User: The target is a DUF1801 domain-containing protein from Myxococcia.

Target sequence: MGLPGAPVVTPEALFYSFPEPVPGLCWSLRDLVLEQAPDAVERVRPGWRLLGFELRQYFCGIAPQRDHVRLLFERGAELDDPGGQLRGMGTQVRYLRFDLPEDVDPAQVQHFLALAIALQA

Starting minibinder: MRRRLTKEERRELERVMFKLQGGYIDEYNEYILDKAERGEELTEEEKASIRAYVEEGKDEVPKFPDKEYLLRQLEVLMSQAE

Here is the predicted structure of the unmutated complex.
């Protein structure tokens, strides 16, 4: 993965493929992820149309959609979520959905990021 | 060959996709799968999108008991749009 010499889609190119408020939401979420995990390696995953974050392995991603953004947690099914805040129906992945900038609650995001980062240990 | 996916075939493909991704698929690839289910011809760009989606997740997904079967199901979907 990460082959030399191959151009990759940048976060900018990915995010600005969508109209506002999607790029702004993506940048806000990216800031929160890097604040919590400053050592995370960023990798655009073109086939999944997302910006992935890796510590020991890929653990979360920012996935812009046409009219909202999803913050994905790769092992989301393992995260304690008594309030039912996470969405998703698969065996592993769960996500938070954000439609507008005011939907981004930093405390909510930081809480789930902390849980997800703890799984990386 | 061109035929519509049966409901059973669509459900099987959805199962394959979720197993490969651990339960995630983006809205564009969902749209492509729905398009194929309706029997509509996929563009080369749409076929490439589904292939890229599967390839991106190959190394991230735990070993499946029947990975080759899963990949064959995706190829059936792609060929149906021809």
């Amino acid at each position: 993965m990460g082959l030399p010499g191959a151009p990759v889609v940048t976060p900018e190119a990915l995010f600005y493929s969508f109209p506002e408020p999607v790029p702004g939401l993506c940048w806000s979420l990216r800031d929160l992820v890097l604040e919590q995990a400053p050592d995370a390696v960023e990798r655009v995953r073109p086939g999944w149309r997302l910006l992935g974050f890796e510590l020991r392995q890929y653990f979360c991603g920012i996935a812009p959609q046409r009219d909202h953004v999803r913050l994905l947690f790769e092992r989301g099914a393992e995260l304690d979520d008594p309030g039912g805040q996470l969405r998703g129906m698969g065996t592993q992945v769960r996500y938070l959905r954000f439609d507008l900038p005011e939907d981004v609650d930093p405390a909510q995001v930081q809480h789930f990021l902390a849980l997800a980062i703890a799984l990386q240990a | 060959m061109r035929r519509r996916l049966t409901k059973e075939e669509r459900r099987e493909l959805e199962r394959v996709m979720f197993k490969l991704q651990g339960g995630y698929i983006d809205e564009y690839n969902e749209y492509i799968l729905d398009k194929a289910e309706r029997g509509e011809e996929l563009t080369e760009e749409e076929k490439a999108s589904i292939r890229a989606y599967v390839e991106e997740g190959k190394d991230e997904v735990p070993k499946f008991p029947d990975k080759e079967y899963l990949l064959r199901q995706l190829e059936v979907l792609m060929s149906q749009a021809e």

Every structure and outcome here is a model prediction rather than a measurement.

The first round makes Y24H, Y28E and Y31R. The binder's loop residue Tyr24 rests against target Leu50, Ala63, Leu72 and Val93. In helix 2, Tyr28 touches target Arg49, while Tyr31 has no steady partner. Is predicted affinity enhanced?

Reply: Yes, enhanced. His24 keeps only target Leu72, Glu28 still touches Arg49, and Arg31 sits near the like-charged Arg66. Glutamate may suit this arginine-rich surface, though the round isolates no mutation. All three enter the reference, the best design so far, on which each round builds.

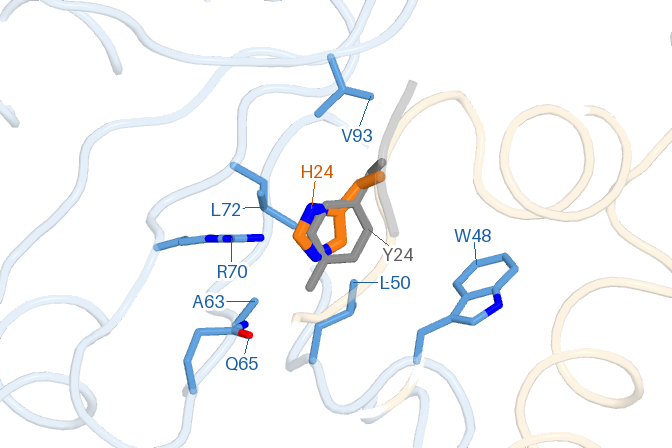
Y24H near target Leu50, Leu72 and Val93, with the old side chain gray, the new one orange and target residues blue. Only one of the repeated predictions is pictured each time, with dashes for its possible hydrogen bonds; the discussion ignores those that don't recur across predictions.

User: Next come Q21M, E28Q and N29W. Gln21, in helix 1, grazes target Trp48, Glu28 touches target Arg49, and Asn29 brushes target Gly47 and Arg49. How well does this variant bind?

Reply: Probably far less well than the reference, which stays. No reliable pose is predicted, so contacts cannot show which mutation is responsible.

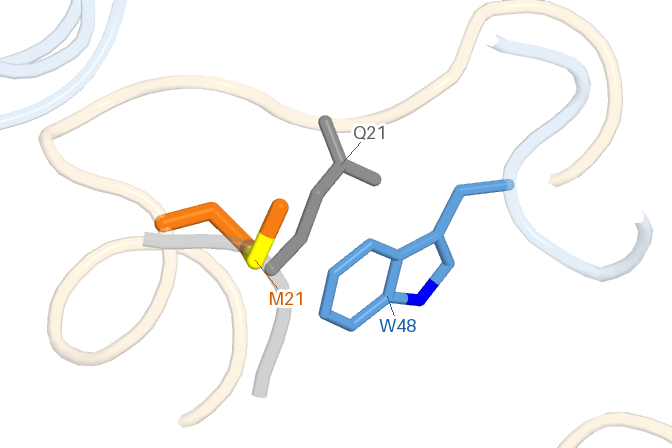
Q21M beside target Trp48, with the variant laid onto the earlier pose.

User: Loop residue Asp26 forms a salt bridge with target Arg49, which Glu28 also touches. Are D26I and E28Y together expected to enhance or reduce affinity?

Reply: They are expected to reduce it sharply and are dropped. The binder's placement becomes uncertain. Removing both carboxylates beside an arginine plausibly costs electrostatic attraction.

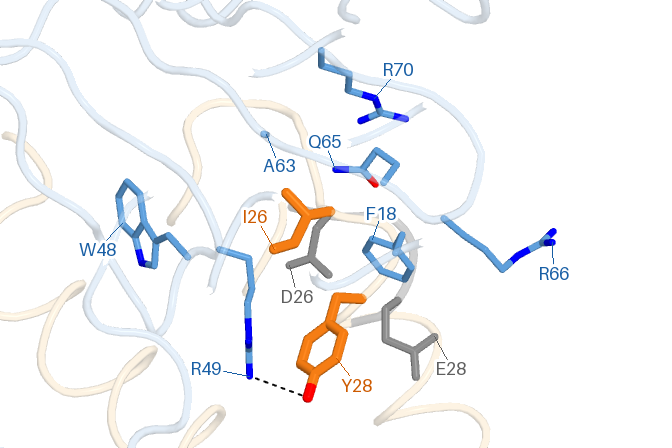
D26I and E28Y near target Arg49, Gln65 and Arg66.

User: Loop residue Gly23 skims target Met89 and Gly90. Tyr53, in helix 3, lies against target Trp48 and hydrogen-bonds to it through its backbone. Does the G23L, Y53H variant lose affinity?

Reply: Yes, predicted affinity is lost, and the reference stands. Leu23 reaches target Trp48 and His53 keeps the tyrosine's contacts, but binder Glu56 loses its backbone bond to target Arg45. Either a less flexible loop or the smaller ring could be responsible.

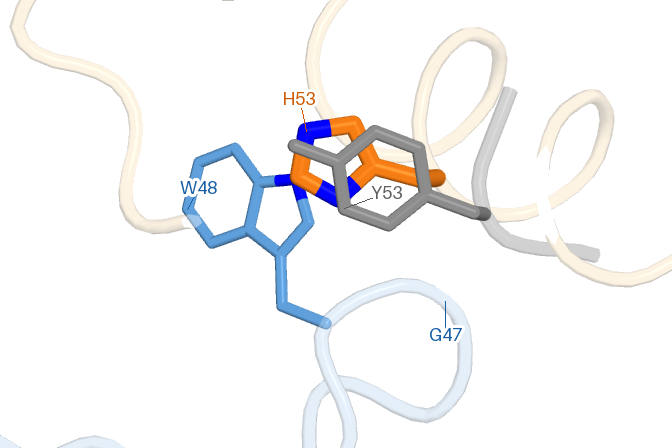
Y53H beside target Gly47 and Trp48.

User: Binder Phe18, in helix 1, lightly touches target Met89. Glu27, in helix 2, makes a salt bridge to target Arg70 and a backbone hydrogen bond to Gln65, close to the like-charged Asp67. Do F18Y and E27K enhance affinity?

Reply: No, predicted affinity is greatly diminished, and neither is kept. No dependable pose emerges. Lysine may be repelled by target Arg70, although F18Y could also contribute.

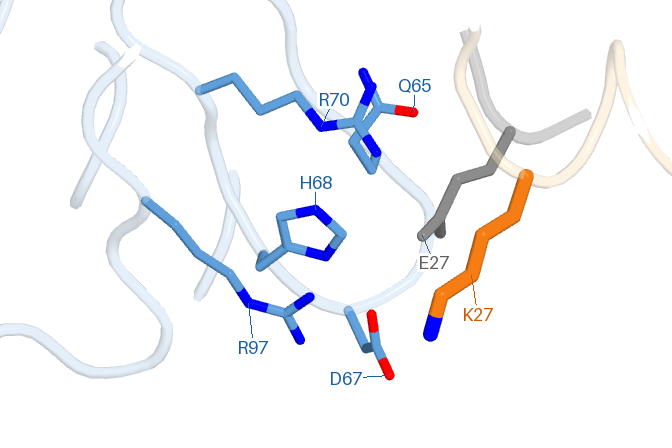
E27K near target Gln65, Asp67 and Arg70, with the variant laid onto the earlier pose.

User: Glu28 touches target Arg49. Glu56, in helix 3, lies against target Arg45, Gly47 and Trp48, with a salt bridge to Arg45 and hydrogen bonds to Arg45 and Gly47. After E28R and E56M, how well does the binder bind?

Reply: Much less well, by prediction, so both are discarded. The pose is unresolved. Placing arginine beside arginine and stripping the polar contacts from position 56 are both plausible causes.

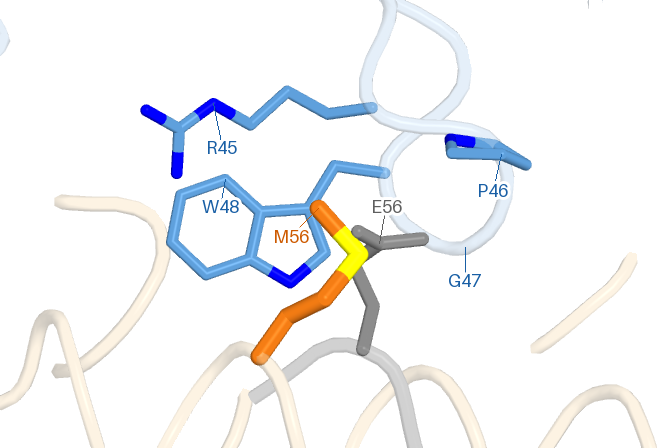
E56M near target Arg45, Gly47 and Trp48.

User: E56D shortens that same glutamate, and G57A changes its neighbor, which grazes target Trp48. Is the pair expected to be affinity-enhancing or affinity-reducing?

Reply: It is expected to be enhancing, and both join the reference. Asp56 hydrogen-bonds to the backbone of target Gly47 and Trp48, without the Arg45 salt bridge, while Ala57 still only grazes Trp48. Binder Asp59 gains a salt bridge to target Arg43. The shorter side chain may fit this target loop better, and alanine may steady the helix.

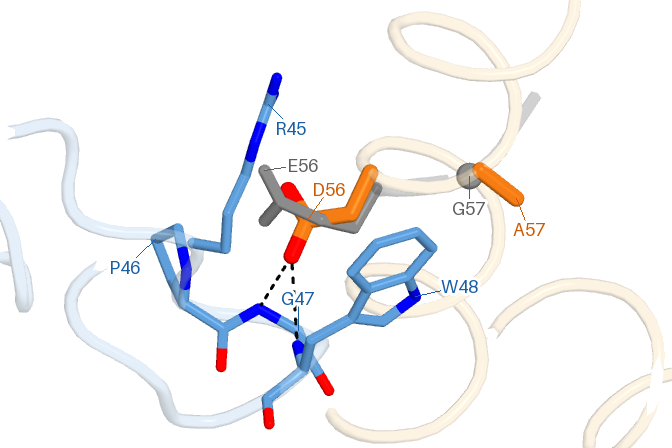
E56D and G57A beside target Arg45, Gly47 and Trp48.

User: Gln21 now rests on target Trp48. In helix 3, Ser49 hydrogen-bonds to target Arg49 and Ala52 brushes target Gly47. Does the Q21E, S49T, A52S variant lose affinity?

Reply: Yes, a large loss is predicted, leaving the reference unchanged. Glu21 still meets target Trp48 and Ser52 makes only glancing contact, but Thr49 lacks the hydrogen bond. That loss, or a charge against the tryptophan ring, may be the cost.

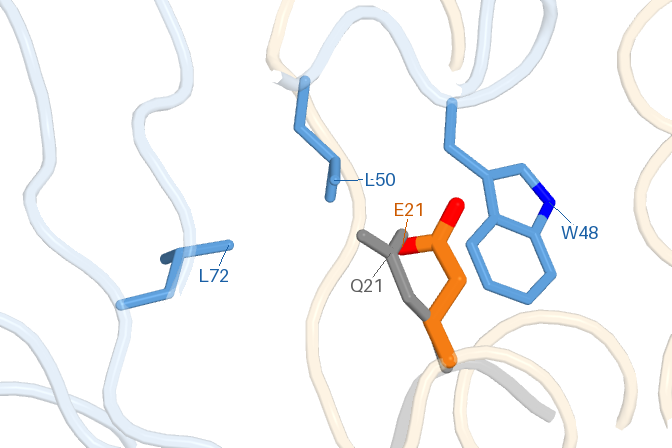
Q21E near target Trp48, Leu50 and Leu72.

User: Gly23 only skims target Gly90 and Val93. Does G23S alone enhance affinity over the reference?

Reply: No, computed affinity falls steeply, so glycine stays. The binder shifts: its Gly22 loses a backbone hydrogen bond with target Gln92, and its Phe18 and Gln21 leave target Gly90 and Trp48. The loop probably needs a backbone shape or tight clearance that glycine allows.

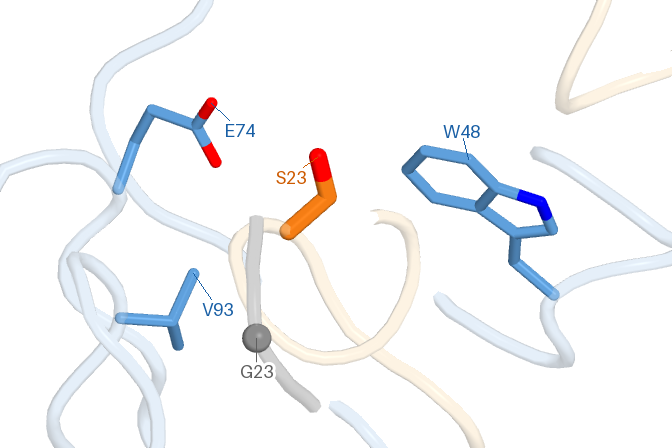
G23S near target Trp48, Glu74 and Val93, with the old binder laid onto the new pose.

User: Tyr53 leans on target Trp48, and Asp56 bonds to the backbone of target Gly47 and Trp48. How well does the binder bind after Y53F and D56L?

Reply: Probably far less well, and neither is retained. The prediction gives no trustworthy pose. Leucine may be a poor match for the target's polar backbone groups, but its effect is not separated from the lost hydroxyl's.

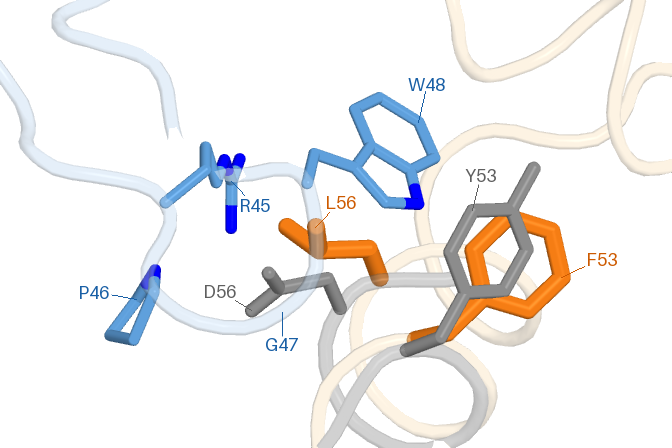
D56L and Y53F near target Gly47 and Trp48, with the variant laid onto the earlier pose.

User: Asn29, in helix 2, hydrogen-bonds to target Arg49 and the backbone of Gly47. Is N29Y expected to enhance or reduce affinity?

Reply: It is expected to enhance it greatly, and Tyr29 enters the reference. It keeps the bond to target Gly47 and lies against both Gly47 and Arg49. Binder Asp26, Ala48 and Ala52 gain contacts with target Gln65, Gly5 and Pro46, although binder Ser49 and Asp59 lose polar contacts. The ring probably adds buried surface while preserving hydrogen bonding.

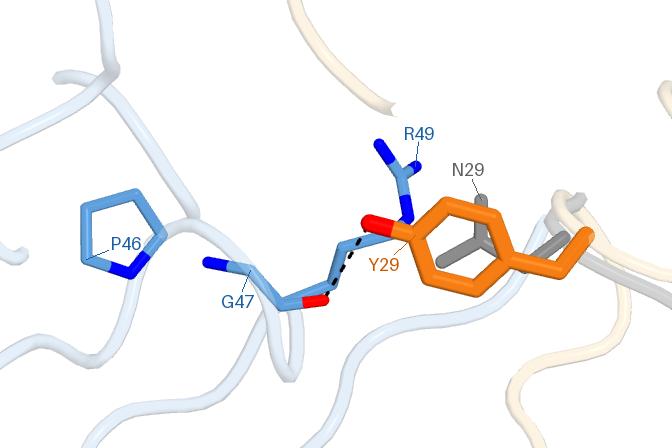
N29Y beside target Pro46, Gly47 and Arg49.

User: His24 now hydrogen-bonds to target Arg70 and touches Leu72, Val93 and Tyr95. Tyr53 and Asp56 both meet target Gly47 and Trp48, and the aspartate also pairs with Arg45. Do H24Y, Y53F and D56E cost affinity?

Reply: Yes, modelled affinity drops, and the reference holds. Tyr24 and Phe53 keep their predecessors' partners, while Glu56 keeps the salt bridge but loses the bonds to the target backbone. Its extra length may fit less well, though the aromatic swaps could matter too.

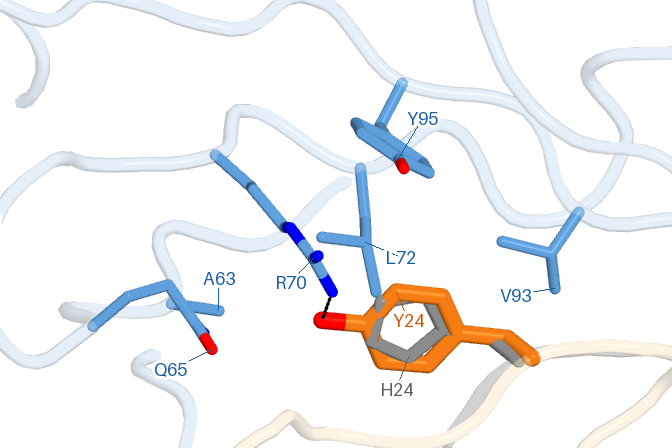
H24Y among target Arg70, Leu72, Val93 and Tyr95.

User: Binder Phe18 rests on target Gly90, Glu28 on target Arg49, and Asp56 on target Arg45, Gly47 and Trp48. Do F18L, E28D and D56K enhance affinity?

Reply: No, predicted affinity is much diminished, and none is kept. Leu18 has no steady partner, Asp28 pairs with target Arg66, and Lys56 retains only target Gly47. The binder shifts, breaking its Gly22 backbone bonds. Repulsion between the lysine and target Arg45 may contribute.

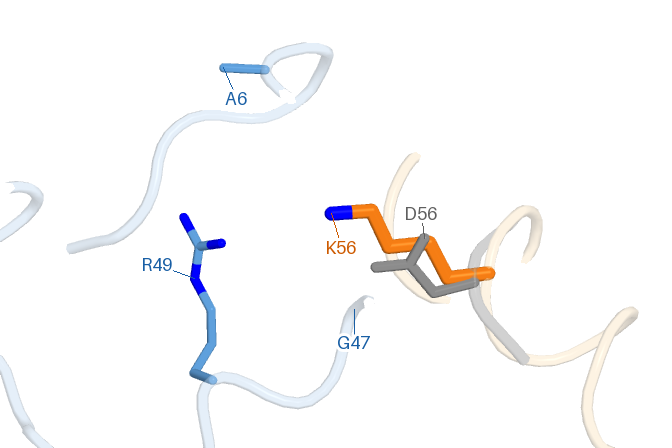
D56K near target Ala6, Gly47 and Arg49, with the old binder laid onto the new pose.

User: Glu27 still pairs with target Arg70, near Asp67, and bonds to Gln65. After E27Y, how well does the binder bind?

Reply: It is predicted to bind less well, so glutamate stays. Tyr27 keeps the backbone bond and touches the target's Phe18, Gln65 and Arg66, but the salt bridge disappears, and binder His24 loses target Val93 and Tyr95. The charge pair probably helps seat the neighboring loop.

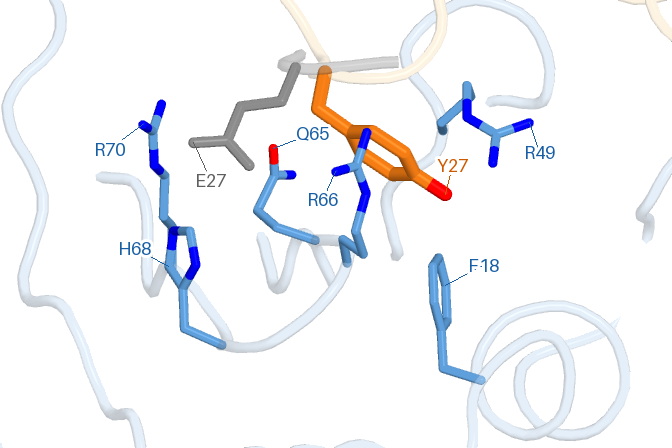
E27Y near target Phe18, Gln65, Arg66 and Arg70.

User: Arg31 has no steady contact with the target. Is R31Y, restoring the starting residue, expected to be enhancing or reducing?

Reply: It is expected to reduce affinity, so arginine remains. Tyr31 gains contact with target Arg66, while binder Asp56 loses its packing against target Arg45. These contacts do not clearly explain the result.

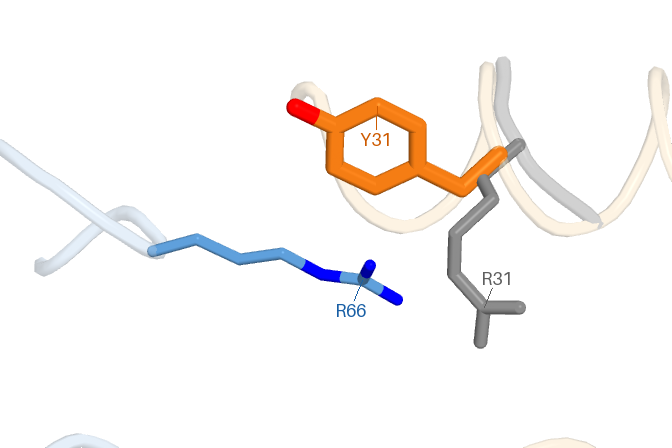
R31Y beside target Arg66.

User: Gln21 and helix 3's Glu60 both touch target Trp48, while Gly23 skims target Gly90, Thr91 and Val93. Does the Q21M, G23L, E60A variant lose affinity?

Reply: Yes, the computed loss is large, and all three are dropped. Ala60 still meets target Trp48, Met21 hardly does, and Leu23 has no steady partner. The binder moves, and its Gly22 loses the backbone bonds to target Gln92 and Val93. The resemblance to G23S suggests that replacing glycine contributes.

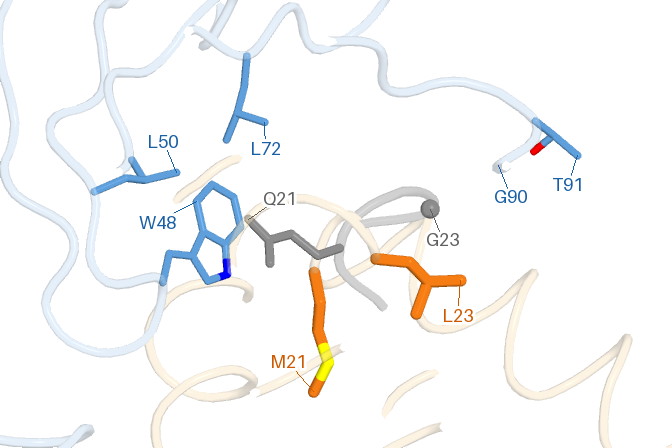
Q21M and G23L near target Trp48, Gly90 and Thr91.

User: Gln21 touches target Trp48, Arg31 lacks a steady partner, and Asp56 engages target Arg45, Gly47 and Trp48. Do Q21W, R31Y and D56Q enhance affinity?

Reply: No, predicted affinity is far lower, and the reference stays. Trp21 reaches target Trp48 and Leu50, and Tyr31 meets target Arg66. Gln56 keeps the hydrogen bonds without the salt bridge, while binder Tyr29 loses its packing against target Gly47. R31Y is unfavorable alone, and added bulk at the other positions may compound that.

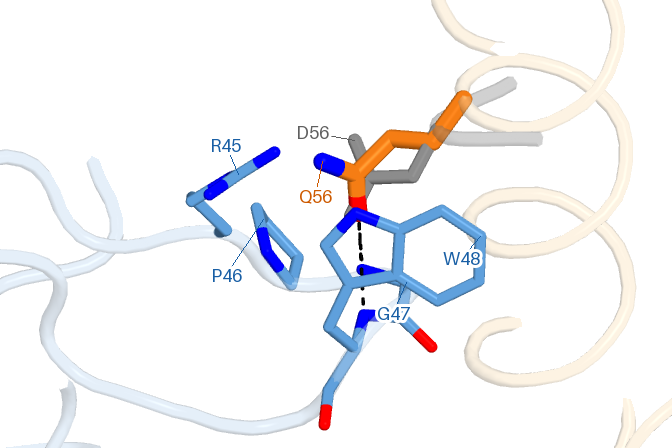
D56Q beside target Arg45, Gly47 and Trp48.

User: Asp56 has a salt bridge to target Arg45 and hydrogen bonds to the Gly47 and Trp48 backbone. After D56N alone, how well does the binder bind?

Reply: About as well as before, by prediction, so the reference keeps aspartate. Asn56 still lies against target Gly47 and Trp48 but loses the salt bridge and hydrogen bonds. This suggests that a short polar side chain matters more here than the charge or those particular bonds.

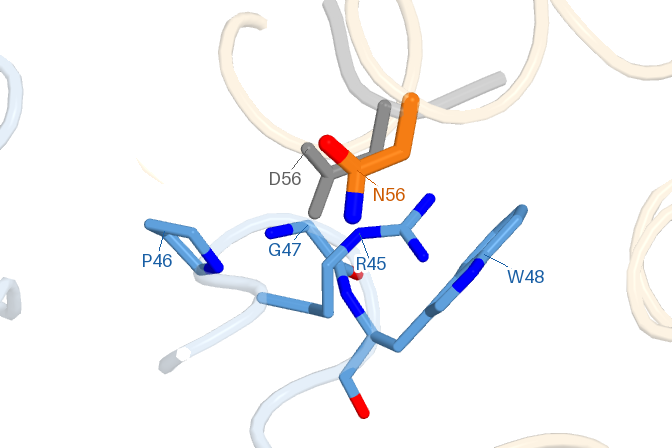
D56N beside target Arg45, Gly47 and Trp48.

User: Which design is best overall?

Reply: The reference established by N29Y, which also carries Y24H, Y28E, Y31R, E56D and G57A. It is predicted to bind far better than the start, with a confidently modelled interface.

Final sequence: MRRRLTKEERRELERVMFKLQGGHIDEEYERILDKAERGEELTEEEKASIRAYVEDAKDEVPKFPDKEYLLRQLEVLMSQAE

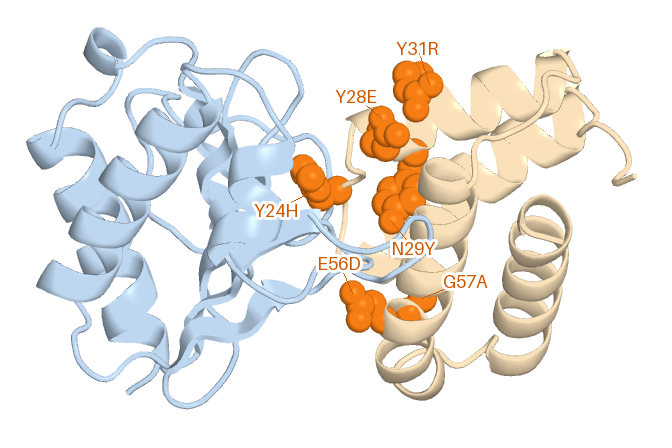
The final complex, with the target pale blue, the binder pale orange and side chains that differ from the start as orange spheres.

User: What does this target want from a binder?

Reply: The predictions favor covering two patches. Around target Gly47, Trp48 and Arg49, they favor tyrosine at binder position 29, the clearest single gain, and a short polar residue, aspartate or asparagine, at 56. Binder Gln21, Tyr53 and Glu60 surround the tryptophan, and the acidic Asp26 and Glu28 meet the arginine, though none of these five is tested alone.

At the other patch, they favor a binder loop with Gly22 bonded to the backbone of target Gln92 and Val93, glycine at 23, and the His24 ring against target Leu72, Val93 and Tyr95. Beside it, binder Glu27 supplies a carboxylate for target Arg70. Arginine is preferred over tyrosine at binder position 31, for unclear reasons.

The predictions argue against adding a side chain at binder position 23 or removing the acid at 27. Less directly, through combined mutations, they disfavor removing the acids at 26 and 28, or placing a long, hydrophobic or positive side chain at 56.